The target is the zinc finger CGNR domain-containing protein from Enterococcus.

Target sequence: MSPQLARENFFVFVLNQIKNETVKSKEETQLQQLLLEIGEELLQAGTINELLIEKTNQTLQKRHYFDLHAQFHAGELIVTSQFSPSLSKFDRNCIEAIVSVLEALEQGPIEMKRCEQCSEWFLPYKRAKVSKFCSKKCRNRANYLINKEKNNDHH

Starting binder: MSEPDKLFIELLERIEEEAVDPKVAERFKKRLIEAMKKAKDIADQYIVLRQHERAFERYLKYVRKAKQ

Computed backbone of the complex, before any changes:
Amino acid sequence: MSPQLARENFFVFVLNQIKNETVKSKEETQLQQLLLEIGEELLQAGTINELLIEKTNQTLQKRHYFDLHAQFHAGELIVTSQFSPSLSKFDRNCIEAIVSVLEALEQGPIEMKRCEQCSEWFLPYKRAKVSKFCSKKCRNRANYLINKEKNNDHH
Amino acid sequence: MSEPDKLFIELLERIEEEAVDPKVAERFKKRLIEAMKKAKDIADQYIVLRQHERAFERYLKYVRKAKQ
């Protein structure tokens, strides 16, 4: 079972989005810092430690981020999560990224890396060897620069 | 193909394969398709996928418990 789901992919997407973002509030700074800390822990250990879990729980408890709605559709009970309509897009994305990566970690460790050319976080493809680069483009760029340095050194 | 597009197709296939009632499967797929059409950027697409995946997994848990 378990095809690649949206869980860890969304976390990586959000992590890459926020790393360059200038945030303007204390709350946004705290969310940004928390996501970066989770990313770094995943990079180093593939999971999340108890201190970071506690920090995550404290962050999730600060506000009412989610409303749960139960409804019947064709006689079946369906429960959905809805974000408070007052949340900014930044807050919504960060909180969903956190929930999504935690849900992914329930299934096991996450293999996440940083691209050696562009520094973005990425998830290696299944059955891929040790990947240094997030894409063919970054690998080709790195090889081009290495070859250019060798040519310049012959002078 | 974008990563959300790939995940969208995979979730549609999962709903078709795993739903117990074909009428329920059609409803989940219809709602997912409509929500994806309304998504305005990549983050919205991911959130739509997360919400519908979560809802479908809860439906499966409910149905499987009722048959035990």
């Amino acid at each position: 079972m378990s095809p690649q789901l949206a869980r860890e992919n969304f976390f990586v997407f959000v992590l890459n989005q926020i790393k360059n973002e200038t945030v303007k509030s204390k709350e946004e700074t705290q969310l940004q810092q928390l996501l970066l800390e989770i990313g770094e822990e995943l990079l180093q250990a593939g999971t999340i430690n108890e201190l970071l879990i506690e920090k995550t729980n404290q962050t999730l408890q600060k506000r009412h981020y989610f409303d749960l709605h139960a409804q019947f559709h064709a006689g079946e009970l369906i429960v959905t999560s809805q974000f408070s309509p007052s949340l900014s897009k930044f807050d919504r994305n960060c909180i969903e990224a956190i929930v999504s990566v935690l849900e992914a970690l329930e299934q096991g460790p996450i293999e996440m890396k940083r691209c050696e050319q562009c520094s973005e976080w990425f998830l290696p493809y299944k059955r891929a060897k040790v990947s240094k680069f997030c894409s063919k483009k970054c690998r080709n760029r790195a090889n081009y620069l290495i070859n250019k340095e060798k040519n310049n050194d012959h002078h | 193909m974008s990563e959300p597009d790939k995940l969208f197709i995979e979730l549609l296939e999962r709903i078709e394969e795993e739903a117990v009632d074909p009428k329920v499967a059609e409803r989940f797929k219809k709602r997912l398709i409509e929500a994806m059409k309304k998504a305005k950027d990549i983050a919205d697409q991911y959130i739509v996928l997360r919400q519908h995946e979560r809802a479908f997994e809860r439906y499966l848990k409910y149905v499987r418990k009722a048959k035990q």

Every structure and outcome here was computed, and none was measured in a binding experiment.

## Trial 1: Substitutions in three helices

The binder mutations E10->K, R27->I, F28->Y and D44->N were together expected to hurt. Neither this variant nor the starting design could be placed reliably on the target, so no contacts explained the difference.

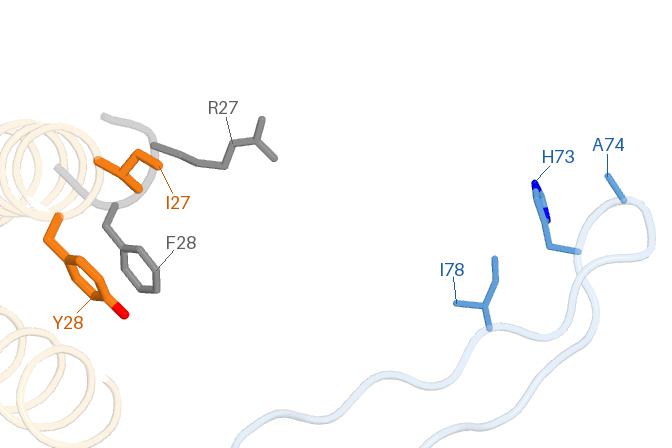
R27->I and F28->Y with target H73, A74 and I78; in all close-ups, old side chains are gray, new ones orange and target residues blue. The close-ups each come from a single predicted structure, whose polar contacts are dashed; the discussion ignores those that don't recur across predictions.

## Trial 2: Isoleucine at 53

With E53->I, the binder was predicted to bind worse than the start. A negative charge in its third helix gave way to a branched hydrophobic group, but its position on the target remained uncertain.

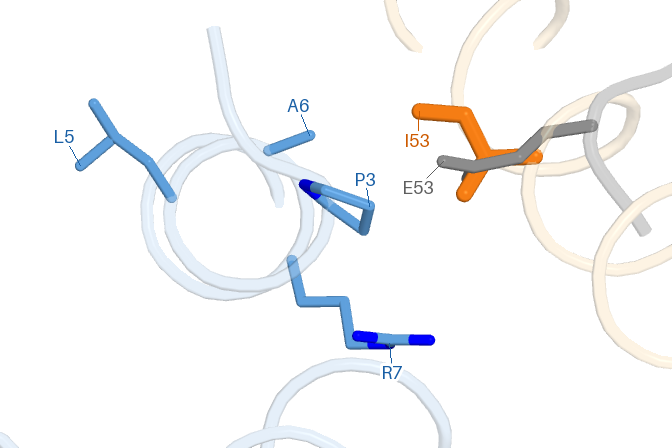
E53->I with target P3, L5, A6 and R7.

## Trial 3: Positions 31 and 53

Pairing R31->Q with E53->Y was also expected to hurt. Both losing variants at binder position 53 had removed the glutamate, a hint that it was useful, though no dependable binding mode could show why.

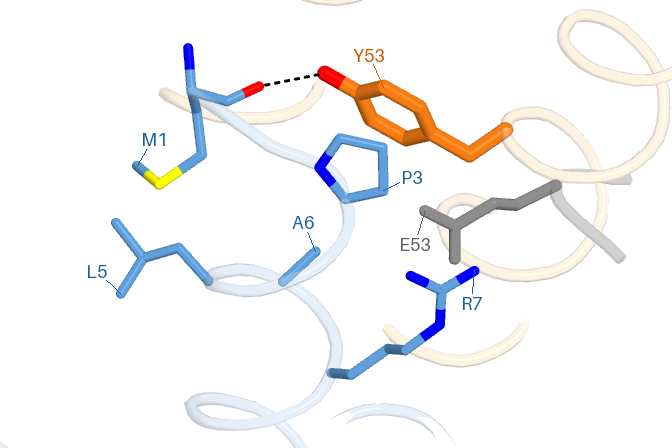
E53->Y with target M1, P3, L5, A6 and R7.

## Trial 4: Tyrosine at 14

R14->Y left predicted binding about the same. An aromatic ring in the binder's first helix was not enough to settle it on the target.

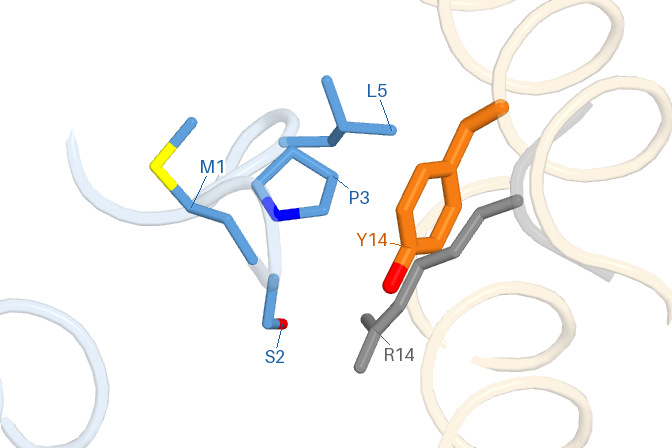
R14->Y with target M1, S2, P3 and L5.

## Trial 5: Positions 46 and 54

Predicted binding was worse with Y46->T and R54->Y. The binder's third helix lost a ring at one site and traded a positive charge for a ring at another. With placement still unresolved, the cause was unclear.

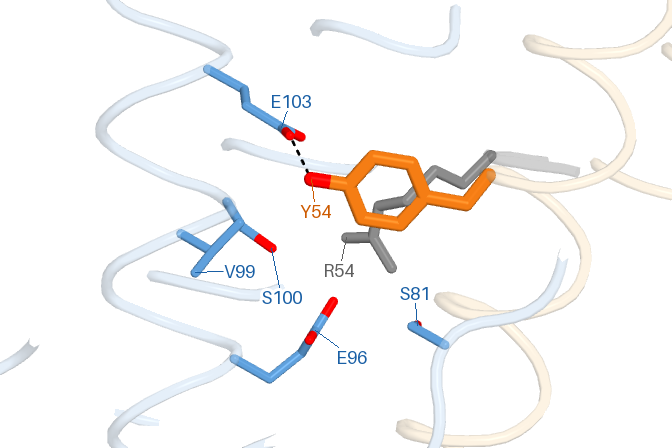
R54->Y with target S81, E96, V99, S100 and E103.

## Trial 6: Tryptophan at 46

Y46->W was expected to make little difference. The larger ring brought no well-defined interface, and the starting binder remained the best design so far.

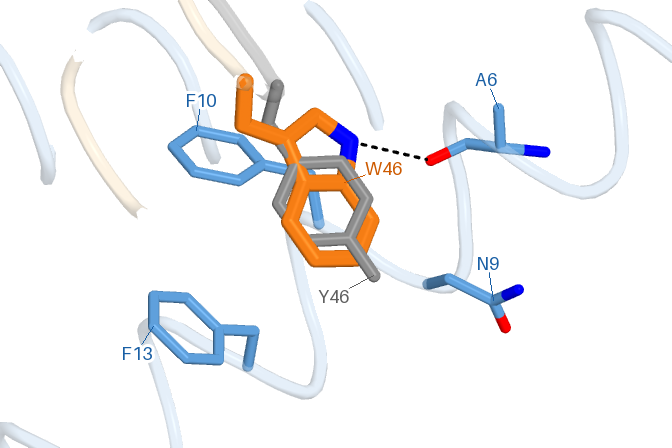
Y46->W with target A6, N9, F10 and F13.

## Trial 7: Positions 3, 14 and 33

The combination of E3->M, R14->Y and I33->T was predicted to bind far better, and became the best design so far. For the first time, the binder took up a well-defined position. Its M3 rested against target N9, and its Y14 lay along target M1, S2 and P3. T33, in the binder's second helix, made no consistent contact.

Methionine and tyrosine both offer broad surfaces for close packing, which may have suited the start of the target chain. Since R14->Y had done little alone, at least one of its companions was evidently needed.

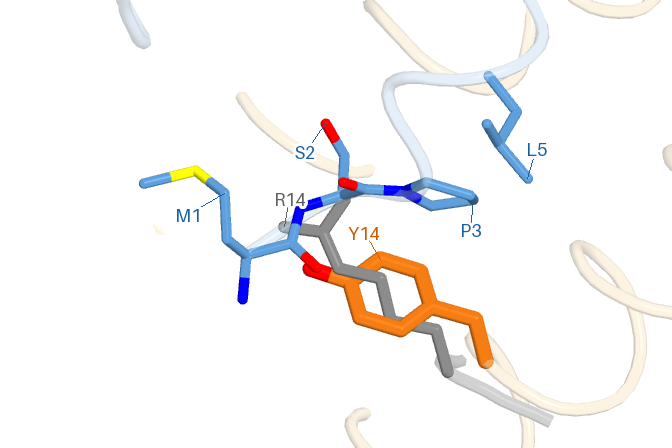
R14->Y with target M1, S2, P3 and L5.

## Trial 8: Positions 17 and 50

E17->R together with R50->L was expected to help, and both were kept. Binder R50 had formed salt bridges with target E96 and E103 and a hydrogen bond with S100, but it had also sat near the like charge of target R7. Leucine gave up those polar bonds, stayed against target A6, R7 and E96, and added F10.

Binder E53 and E57 now formed salt bridges with target R7, although binder R54 also came near it. Less charge crowding and more hydrophobic contact may explain the gain. A contribution from binder R17, which only grazed target M1, could not be excluded.

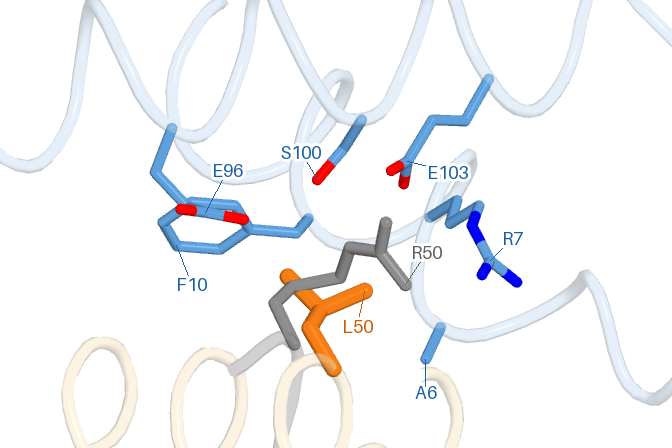
R50->L with target A6, R7, F10, E96, S100 and E103.

## Trial 9: Tyrosine at 54

On its own, R54->Y was predicted to bind far worse than the best design so far. The binder's arginine had bridged target E96 and E103, whereas tyrosine found no lasting partner. Binder E57 also lost its salt bridge to target R7, and binder Y14 lost contact with target M1 and P3. Pairing with the two glutamates apparently outweighed any repulsion from target R7.

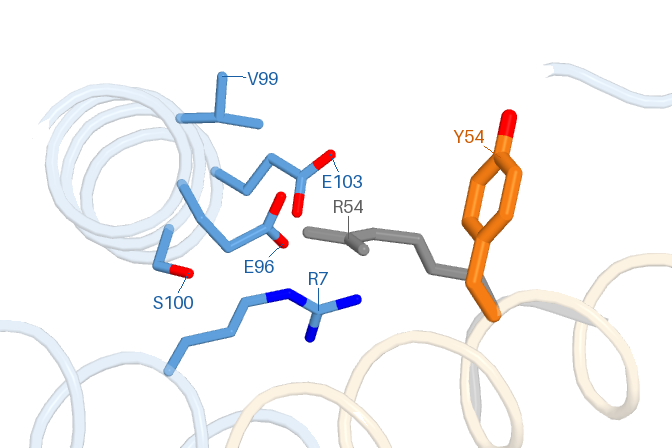
R54->Y with target R7, E96, V99, S100 and E103.

## Trial 10: Along the third helix

I42->K, Y46->F, I47->F and E57->D were jointly expected to hurt a great deal. All four binder positions had touched the target: I42 at F13, Y46 at N9, F10 and F13, I47 at F10, R92 and E96, and E57 through a salt bridge to R7. Afterwards the binder could no longer be placed reliably, and no single mutation could be blamed.

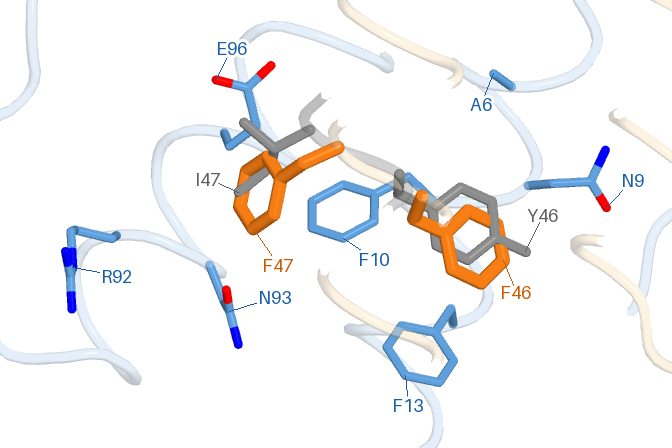
I47->F and Y46->F with target A6, N9, F10, F13, R92, N93 and E96.

## Trial 11: Positions 43 and 44

A43->G with D44->I made predicted binding much worse. Binder D44 had formed salt bridges with target K89 and R92, which isoleucine could not replace. Binder A43 had brushed target F10, F13, R92 and N93, while glycine brushed only F13. Binder I47 also lost target R92. The missing charge pairs and glycine's tendency to loosen a helix were both plausible causes.

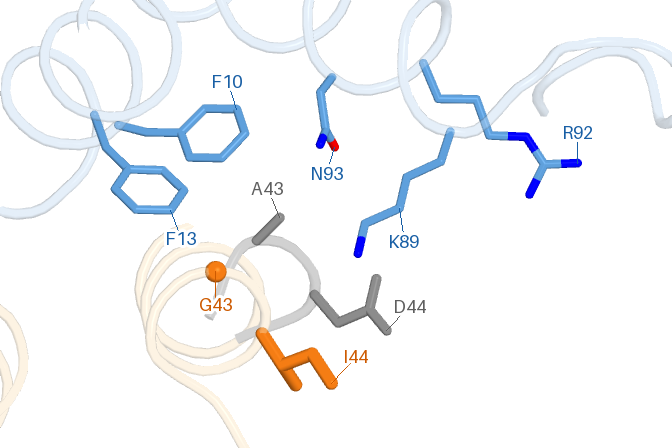
A43->G and D44->I with target F10, F13, K89, R92 and N93.

## Trial 12: Threonine at 54

R54->T was expected to hurt badly. The short, neutral side chain merely skimmed target R7, and the salt bridges to target E96 and E103 disappeared. Binder Y14, I47 and L50 each lost a contact too. With both a large and a small neutral replacement faring poorly, this position seemed to need arginine's charge and reach.

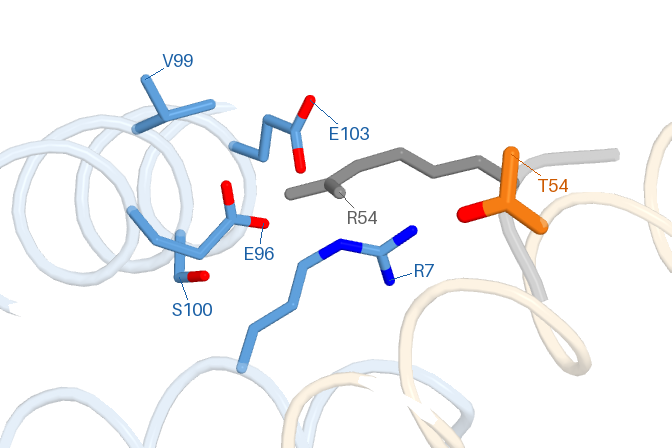
R54->T with target R7, E96, V99, S100 and E103.

## Trial 13: Arginine at 10

The binder carrying E10->R was predicted to bind better and became the best design so far. Where glutamate had hardly reached target L5, arginine lay against it. Binder L11 joined it there, binder L7 met target N9, and binder E53 hydrogen-bonded to the backbone of target L5. Meanwhile, binder Y14 left target M1 and binder E53 left target P3.

Arginine's long aliphatic stem may have helped enclose the target's leucine. Lysine here had been part of a losing set in trial 1, but with three other mutations and no settled interface, that said little about charge.

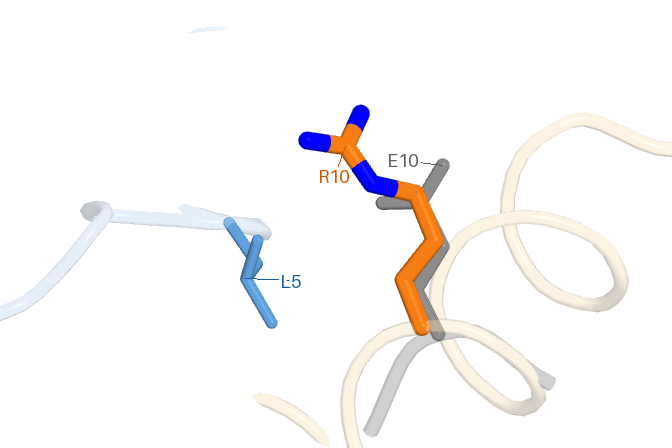
E10->R with target L5.

## Trial 14: Positions 7 and 42

L7->Q and I42->M came out far worse in predicted binding. Binder L7 had nestled against target L5, A6 and N9. Glutamine kept only A6, adding a hydrogen bond to its backbone. Binder R10 and E53 also lost their hold on target L5. Because binder M42 still touched target F13, disruption around target L5 was the likelier cause, though the mutations were not tried separately.

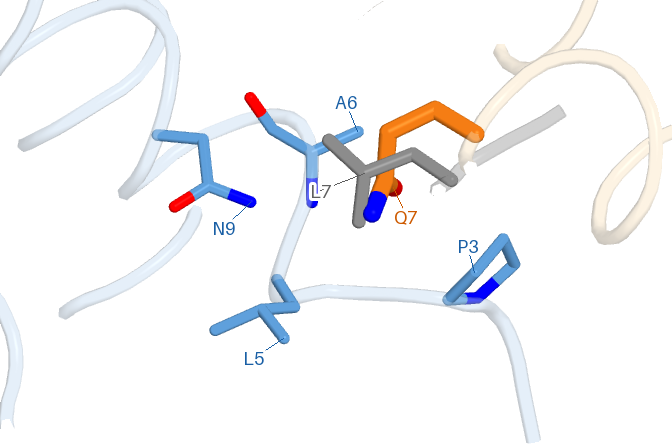
L7->Q with target P3, L5, A6 and N9.

## Trial 15: Tyrosine at 47

A large drop in predicted binding followed I47->Y. The binder's isoleucine had fitted against target F10 and R92, but tyrosine only glanced off R92. Binder D44 lost both salt bridges, and binder L11 left target L5. New contacts from binder R10 to the target Q4 backbone and from binder Y14 to target L5 did not compensate. An aromatic ring may be too bulky here, which would also fit phenylalanine's presence in the losing set of trial 10.

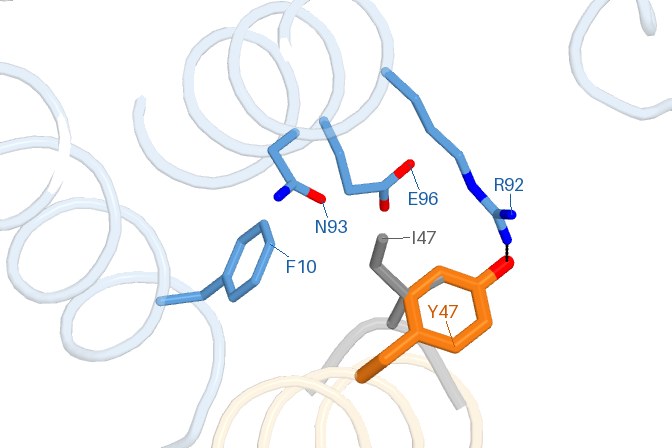
I47->Y with target F10, R92, N93 and E96.

## Trial 16: Positions 11, 12, 42 and 62

L11->F, L12->K, I42->E and Y62->R were together expected to help, and all were kept. Binder E42 touched target F13 as isoleucine had, and binder A43 now pressed against that ring too. Binder F11 made less contact with target L5 than leucine had, while positions 12 and 62 stayed clear of the target.

Binder E53 gained contact with target A6 but lost its bonds to R7 and the L5 backbone, and binder E57 lost a hydrogen bond to target S2. These mixed shifts did not clearly explain the gain.

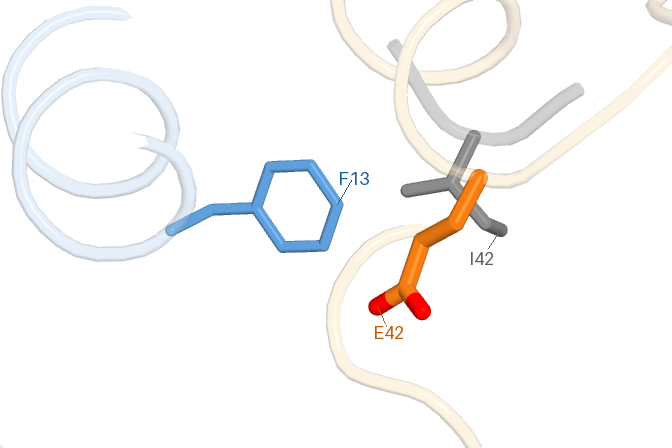
I42->E with target F13.

## What the predictions favor

The best design overall combined the mutations of trials 7, 8, 13 and 16, and was predicted to bind far better than the start.

Final binder: MSMPDKLFIRFKEYIEREAVDPKVAERFKKRLTEAMKKAKDEADQYIVLLQHERAFERYLKRVRKAKQ

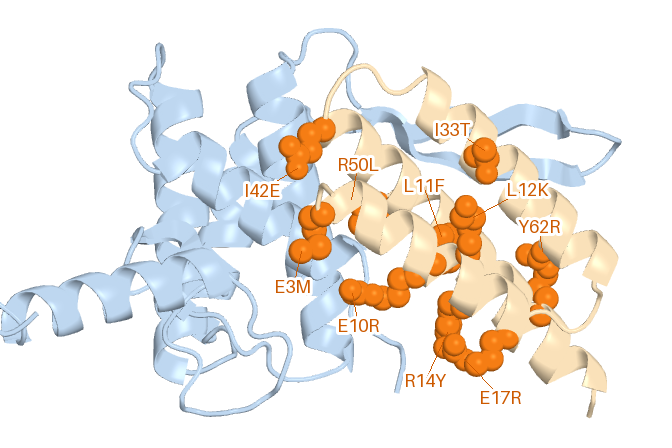
The whole final complex, with the target pale blue, the binder pale orange and side chains that differ from the start as orange spheres.

The predictions favor a hydrophobic center on the binder's third helix, with Y46, I47 and L50 covering target F10, and E42, A43 and Y46 meeting target F13. On the first helix, M3, L7, R10 and Y14 supply long or hydrophobic side chains for the target's stretch from P3 to N9.

Around that center, they favor complementary charges: binder R54 for target E96 and E103, binder D41 and D44 for target K89, and binder E57 for target R7. Binder E53 adds a hydrogen bond to the backbone of target A6.

The clearest things to avoid are a neutral residue at binder position 54 and tyrosine at 47. On weaker evidence, from mutations made in pairs, the predictions also disfavor a polar residue at 7, glycine at 43, loss of the acid at 44, and arginine at 50 beside target R7.